# Shaping a minibinder against the co-chaperone HscB

The target was the Fe-S protein assembly co-chaperone HscB from a Chitinophagaceae bacterium: MNYFELFDIPETLHVDKNELSQKYFALQKKYHPDFFSNASEDEQAEVLEKSSLINKGYKIFLDGDETIKYVLEIKGLMEQEEKYDLPPDFLIEMMELNESLADIDDSSLEEAETNISQLEKHLYDKVQNIIEDYNETNTTNEQLLQVKDYYYKKKYLKRILERLDGIRNIATQN

The starting design was a 66-residue minibinder: SELRREIERLVKQQEKVDKKLIAVERKIAENGEPDEELEREARRLSRQLQSGGRELQDVFDKYLDE

Structure prediction before any mutation:
């Protein structure tokens, strides 16, 4: 049983937040450990295991990137601890972006954040229809490999954005 | 810094290998008949490109971890 089956949500690359909240709340009413404090030791263990799975699935489905990763994993298109080779042109672009952070001041910080956000949007635009129109039966592995490429490119953009956030925080504290 | 320079070197090396592979593949397509030497060279360059890509990715990961 996978997390989509556990939550009674059709397999998707994007879980609707309202539906997720409703399904999570219903599962919490059914399996929360606090409601089983007087149950047998075996029943308490089963409820704790179920509650743990519910919380893991909820955390995954709240995060669009983690949802994509999960779907790719259950489709056999992503491995744990996988090393993914990105195009050299993309890596150079990421390196140049990262090096530009050394010259950031208060007047250019907002521009840098906007540029990173625009690049993320550009990457997402290429796969938006695949993500939004995902169908367990009709979506091809070739389409999912494009989503996998997006996932890893976004991962590096996020690392660069985290560095920019670190620069902002250090400047604020000093 | 040093990892940045290594990335730049590896990218240039990858571009050089890729250009050679494209040229060999073009010759194979233009010949219209099998040429074992050209096909062997294409496989060698393809393996070199793959190995260099993994090396580049590893160095880049270290660069971002600094």
């Amino acid at each position: 049983m996978n997390y989509f089956e556990l939550f009674d949500i059709p397999e998707t690359l994007h879980v609707d937040k309202n539906e997720l909240s409703q399904k999570y709340f219903a599962l919490q009413k059914k399996y929360h450990p606090d409601f089983f404090s007087n149950a047998s030791e075996d029943e308490q263990a089963e409820v704790l295991e179920k509650s743990s799975l519910i919380n893991k699935g909820y955390k995954i489905f709240l995060d669009g990137d983690e949802t994509i990763k999960y779907v790719l994993e259950i489709k056999g298109l992503m491995e744990q601890e996988e090393k993914y080779d990105l195009p050299p042109d993309f890596l150079i672009e990421m390196m140049e972006l990262n090096e530009s952070l050394a010259d950031i001041d208060d007047s250019s910080l907002e521009e840098a954040e906007t540029n990173i956000s625009q690049l993320e949007k550009h990457l997402y635009d290429k796969v938006q229809n695949i993500i939004e129109d995902y169908n367990e039966t009709n979506t091809t592995n070739e389409q999912l490999l494009q989503v996998k490429d997006y996932y890893y490119k976004k991962k590096y953009l996020k690392r660069i954005l985290e560095r920019l956030d670190g620069i902002r925080n250090i400047a604020t504290q000093n | 810094s040093e990892l940045r320079r290594e990335i730049e070197r590896l990218v240039k090396q990858q571009e050089k290998v890729d250009k050679k592979l494209i040229a060999v593949e073009r010759k194979i397509a233009e010949n219209g008949e099998p040429d074992e030497e050209l096909e062997r060279e294409a496989r060698r360059l393809s393996r070199q490109l793959q190995s260099g890509g993994r090396e580049l990715q590893d160095v880049f990961d270290k660069y971002l971890d600094e």

The site on HscB combined a hydrophobic helical patch (P88, L91, I92, M94, M95) with polar surroundings: the loop from K83 to L86, then N98 and E99, and farther along the chain Y156, R159 and R163. The binder met it with two helices. Throughout, positions up to 66 are the binder's and higher numbers are the target's.

Every structure and binding outcome here came from computation, not experiment.

## 1. Q48E and Y63E

The substitutions Q48E and Y63E, both in helix 2, were predicted to diminish binding sharply. Q48 had made no lasting contact, whereas Y63 had rested against target M95 and N98 and hydrogen-bonded to N98 and E99. The variant could not be placed reliably on HscB. Trading a ring for an acid near E99 was the likelier cause, though the pairing left that unproven.

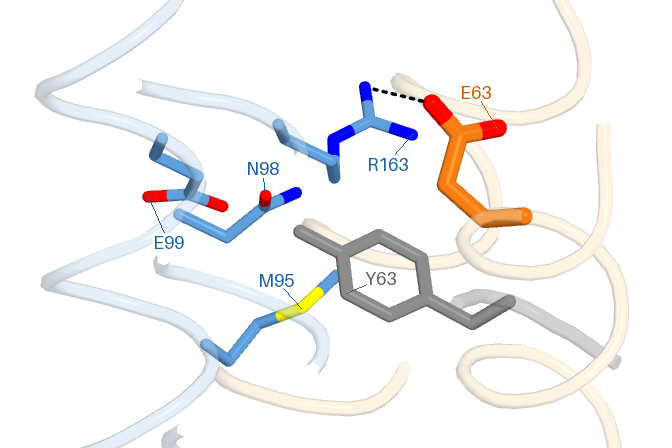
Y63E near target M95, N98 and E99, with the old side chain gray, the new one orange and target residues blue. Each close-up shows one of several predicted models, with close polar atoms joined by dashes; the description keeps to bonds found in a majority of the models.

## 2. R4W and Q57R

With R4W and Q57R, predicted affinity fell. In helix 1, W4 kept the contact with target M95 but lost E99. Q57 had touched Y84 and hydrogen-bonded to Y156 and the L86 backbone; R57 instead lay against K83 and formed a salt bridge with D85. Binder D58 also lost its bridge to K83, so several losses could have contributed.

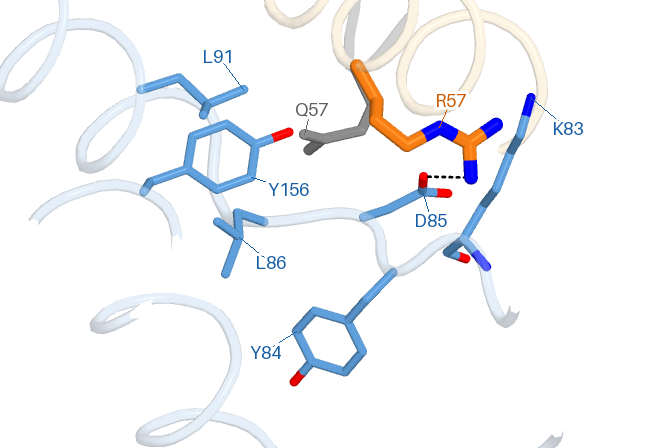
Q57R with target K83, Y84, D85, L86 and Y156.

## 3. R54N and Q57R

Pairing R54N with Q57R left predicted binding about level with the start. Position 54 only grazed target D85 before and after. R57 again gave up glutamine's hydrogen bonds, this time sitting close to the like charge of K83. The contacts did not explain why that was tolerated.

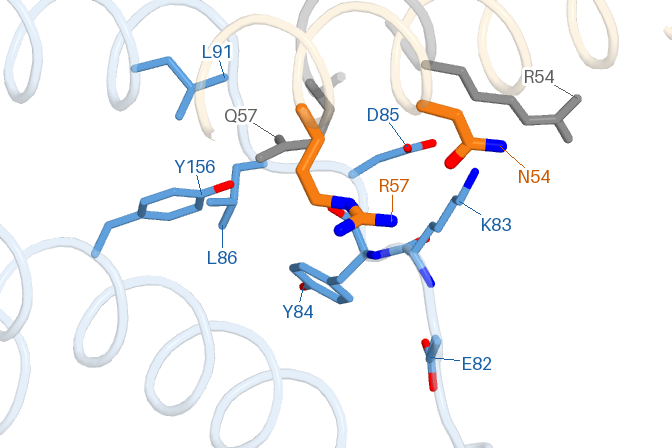
Q57R and R54N with target K83, D85, L86 and Y156.

## 4. F60Y and E66K

F60Y with E66K was computed to be strongly unfavorable. F60, in helix 2, had nestled among target L91, M94, M95 and Y156, while the terminal E66 only brushed R163. No trustworthy bound arrangement emerged. A hydroxyl may have suited that largely nonpolar pocket poorly, although a lysine near R163 could also have hurt.

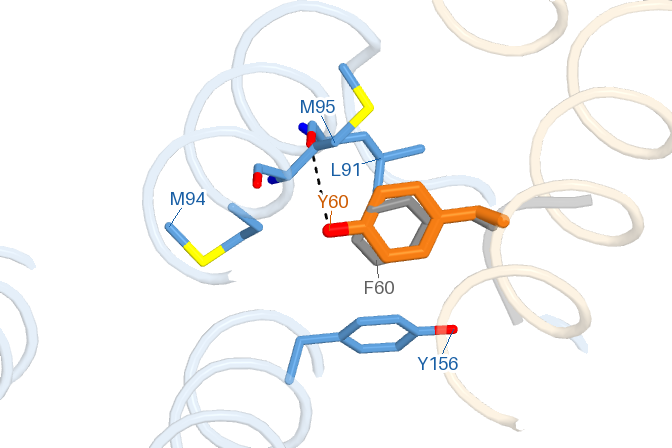
F60Y among target L91, M94, M95 and Y156.

## 5. Q57N

The single substitution Q57N was predicted to boost binding. The shorter amide kept the hydrogen bond to the target's L86 backbone, let go of Y84 and Y156, and settled against D85. Binder R54 also gained a backbone hydrogen bond to D85, suggesting a better fit along this loop. This became the best design so far, and N57 was carried forward.

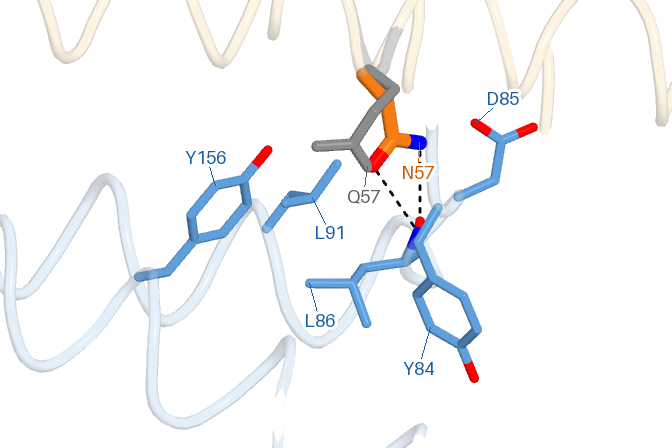
Q57N beside target Y84, D85, L86 and Y156.

## 6. Y63S

Y63S made predicted affinity fall steeply. Tyrosine had covered target M95, N98 and E99, hydrogen-bonding to the latter two, while serine made no consistent contact. Binder D61 also lost its hydrogen bond to Y156, and L64 lost R159 and R163. The large ring apparently helped seat this whole end of helix 2.

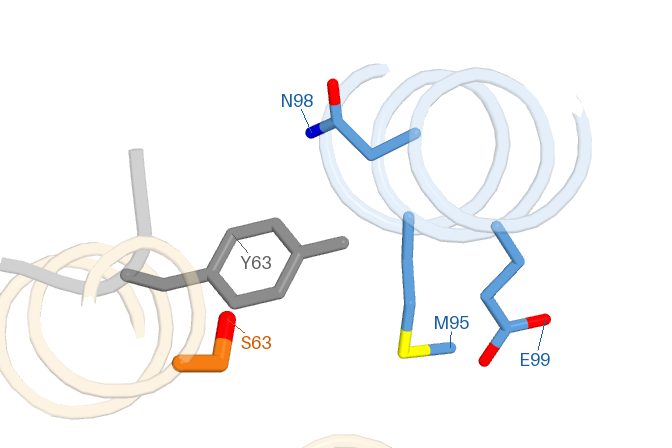
Y63S with target M95, N98 and E99.

## 7. D65N

D65N was computed to be roughly neutral. Near the end of helix 2, a salt bridge to target R159 became a hydrogen bond to the same residue, suggesting that the charge here was dispensable. The substitution was not retained.

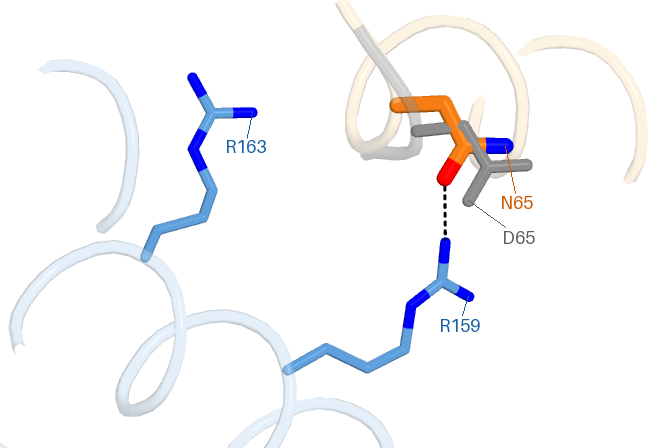
D65N near target R159 and R163.

## 8. V11L and D58Q

Together, V11L and D58Q were predicted to diminish binding. In helix 1, leucine touched target P88 and I92 just as valine had. In helix 2, Q58 lost the salt bridge to K83 and found no steady partner. The R4 contact with M95 also disappeared, as did hydrogen bonds from R54 to D85 and D61 to Y156. Either the added bulk or the lost charge could have unsettled the interface.

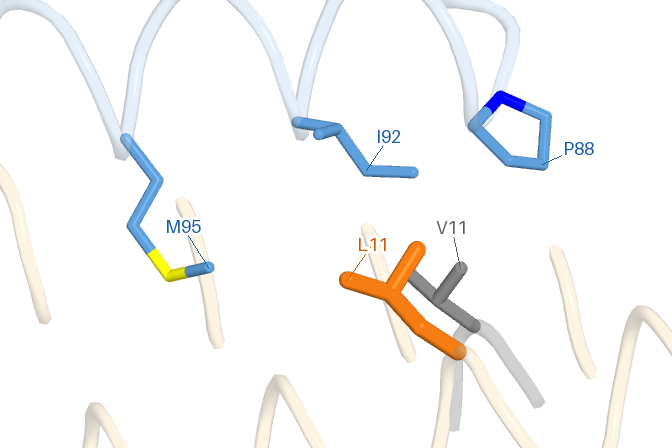
V11L beside target P88, I92 and M95.

## 9. R4E and D58V

The design carrying R4E and D58V was computed to be highly unfavorable. E4 still reached target M95 and E99, but now both it and binder E8 held negative charges near E99, and Y63 lost its hydrogen bond there. V58 gave up the K83 bridge. Repulsion at one spot plausibly compounded lost attraction at the other.

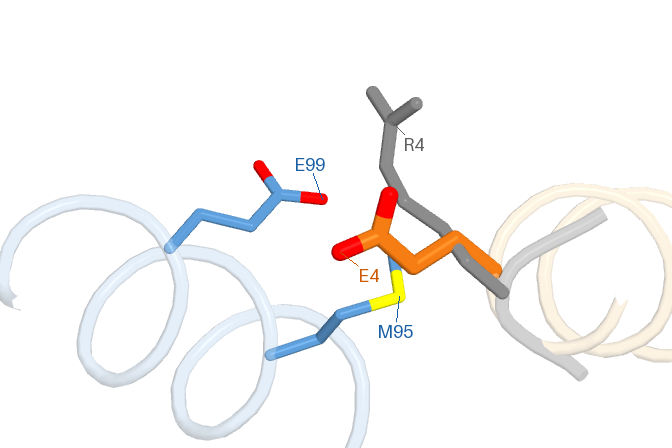
R4E with target M95 and E99.

## 10. I7V and L64E

With I7V and L64E, predicted affinity rose. Valine preserved the helix 1 contact with target M95. L64 had leaned on Y156 and R159, with a backbone hydrogen bond to R163; E64 stayed against Y156, hydrogen-bonded to it and N98, and bridged to R159.

Nearby, binder D61 switched from Y156 to a salt bridge with K83, D65 released R159, and Y63 lost its hydrogen bond to N98. Glutamate seemed well matched to this polar edge, but its effect was not isolated. Both substitutions entered the best design so far.

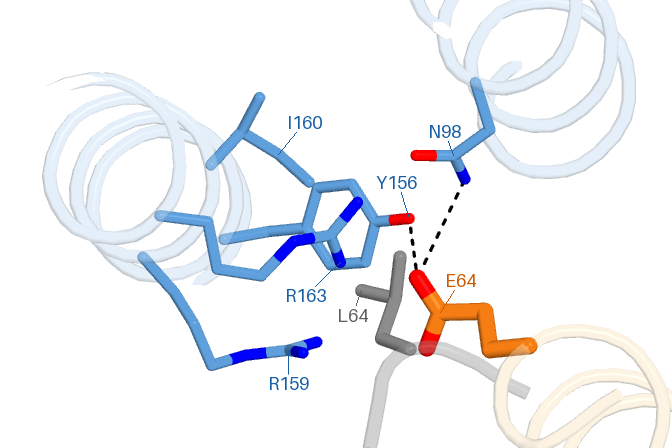
L64E among target N98, Y156, R159 and R163.

## 11. S51V and Y63W

S51V with Y63W was computed to be favorable. Position 51, in helix 2, had no stable target contact in either form. Tryptophan gave up tyrosine's hydrogen bonds to E99 and the M95 backbone but spread across target M95, N98 and E99, while binder E64 lost its bond to N98. Broader packing may have outweighed those losses, though an indirect contribution from V51 remained possible. Both were carried forward.

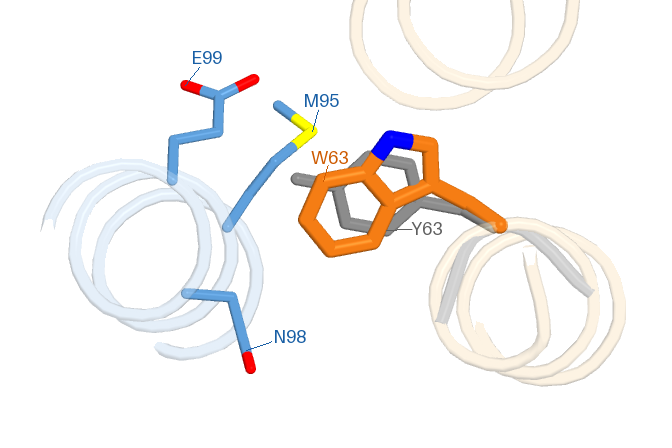
Y63W beside target M95, N98 and E99.

## 12. N57Q and E64L

N57Q and E64L, restoring two starting residues, were predicted to diminish binding greatly. Q57 kept target D85 and L86 while adding Y84, L91 and Y156. L64 replaced glutamate's hydrogen bond to Y156 and bridge to R159 with packing that extended to R163. Binder D61 swung from K83 back to Y156, and D65 regained R159. The contacts alone did not explain so large a drop, but its direction agreed with designs 5 and 10.

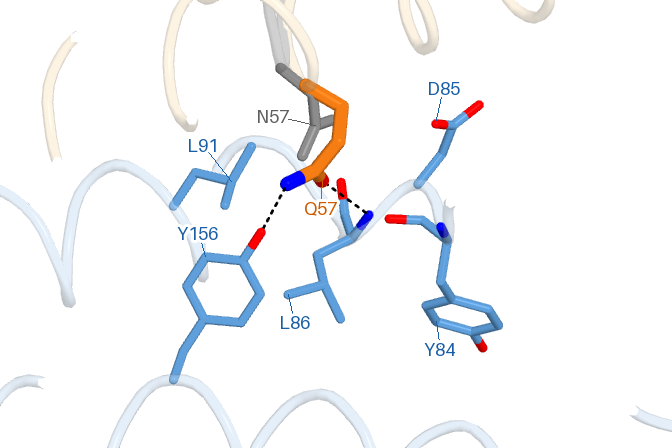
N57Q with target Y84, D85, L86, L91 and Y156.

## 13. V7S and D58E

After V7S and D58E, predicted affinity fell sharply. Serine still touched target M95, though a small polar group is usually a poorer partner for methionine. E58 kept the negative charge yet lost the K83 bridge, hinting that side-chain length mattered. Either substitution could have been responsible.

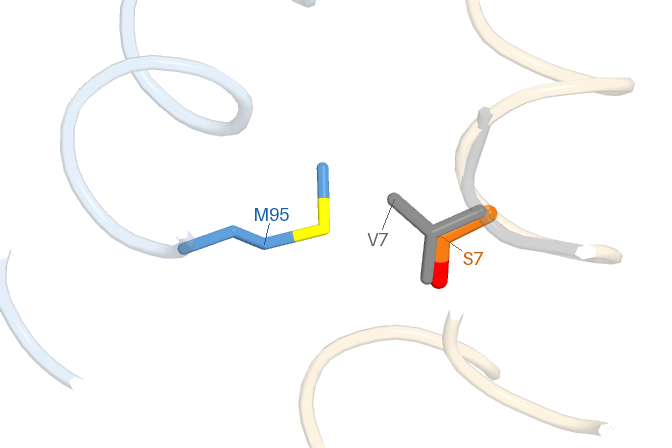
V7S next to target M95.

## 14. V11A

V11A left predicted affinity essentially unchanged. Alanine maintained the contacts with target P88 and I92, so a small nonpolar side chain appeared sufficient. The best design so far kept valine.

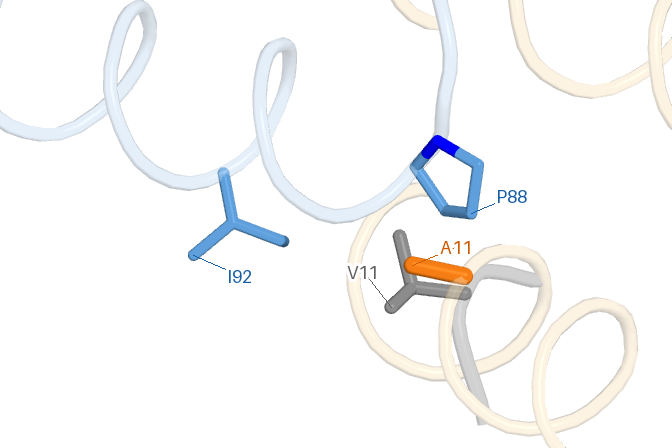
V11A with target P88 and I92.

## 15. N57G

N57G on its own was computed to be very unfavorable. Glycine lost both the contact with target D85 and the hydrogen bond to the L86 backbone. That probably removed an anchor on the loop, and glycine's flexibility may also have weakened helix 2.

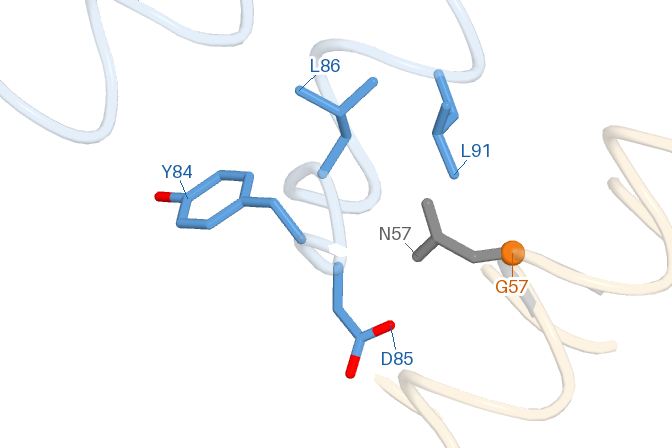
N57G near target Y84, D85, L86 and L91.

## 16. V7S and F60L

Combining V7S with F60L was predicted to diminish binding severely. V7 had touched target M95, and F60 had sat among L91, M94, M95 and Y156; the variant's position on HscB was too uncertain to assign new contacts. Leucine may have underfilled the pocket, but V7S had also featured in the large drop of design 13.

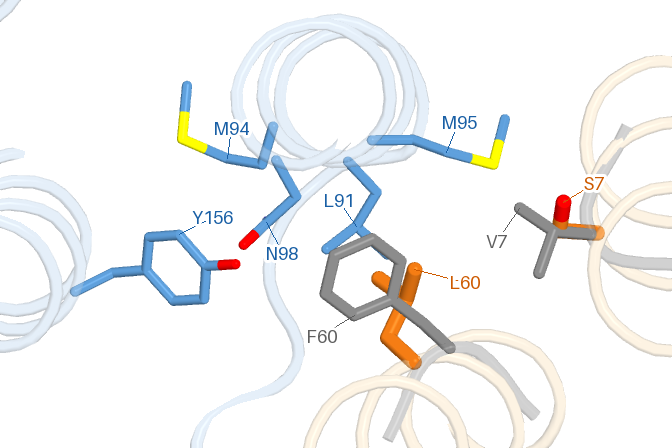
F60L and V7S laid onto the earlier design's pose, with target L91, M94, M95 and Y156.

## What HscB wants from a binder

The overall best was design 11, carrying I7V, S51V, Q57N, Y63W and L64E: SELRREVERLVKQQEKVDKKLIAVERKIAENGEPDEELEREARRLSRQLQVGGRELNDVFDKWEDE

It was predicted to bind far better than the start, with a confidently modelled interface.

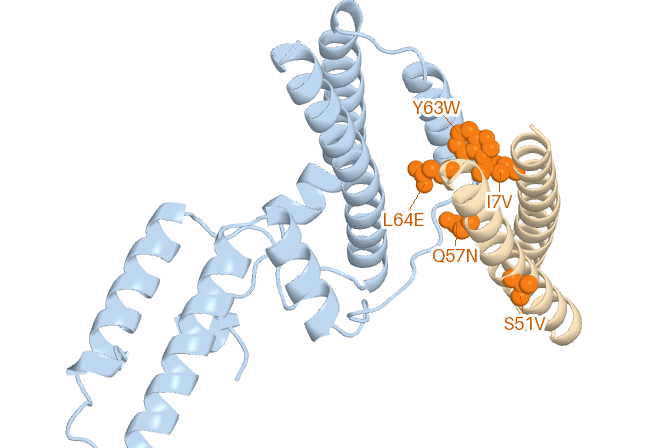
The whole final complex, with the target pale blue, the binder pale orange and side chains that differ from the start as orange spheres.

The predictions favored an aromatic core: phenylalanine at binder position 60 among target L91, M94, M95 and Y156, and a large ring at 63 across M95, N98 and E99. Nonpolar residues at 7, 11 and 56 covered the rest of the hydrophobic patch, with valine or alanine serving at 11.

Around that core, they favored matched polar partners. Asparagine at 57 bonded to the target's L86 backbone, D58 and D61 paired with K83, and E64 engaged Y156 and R159. R4 and R54 formed salt bridges with target E99 and D85, respectively.

The clearest things to avoid were cutting position 63 down to serine or 57 down to glycine. Paired substitutions also argued, less conclusively, against acids at 4 or 63 near target E99, serine at 7, and replacing D58 or F60 even with a close chemical relative.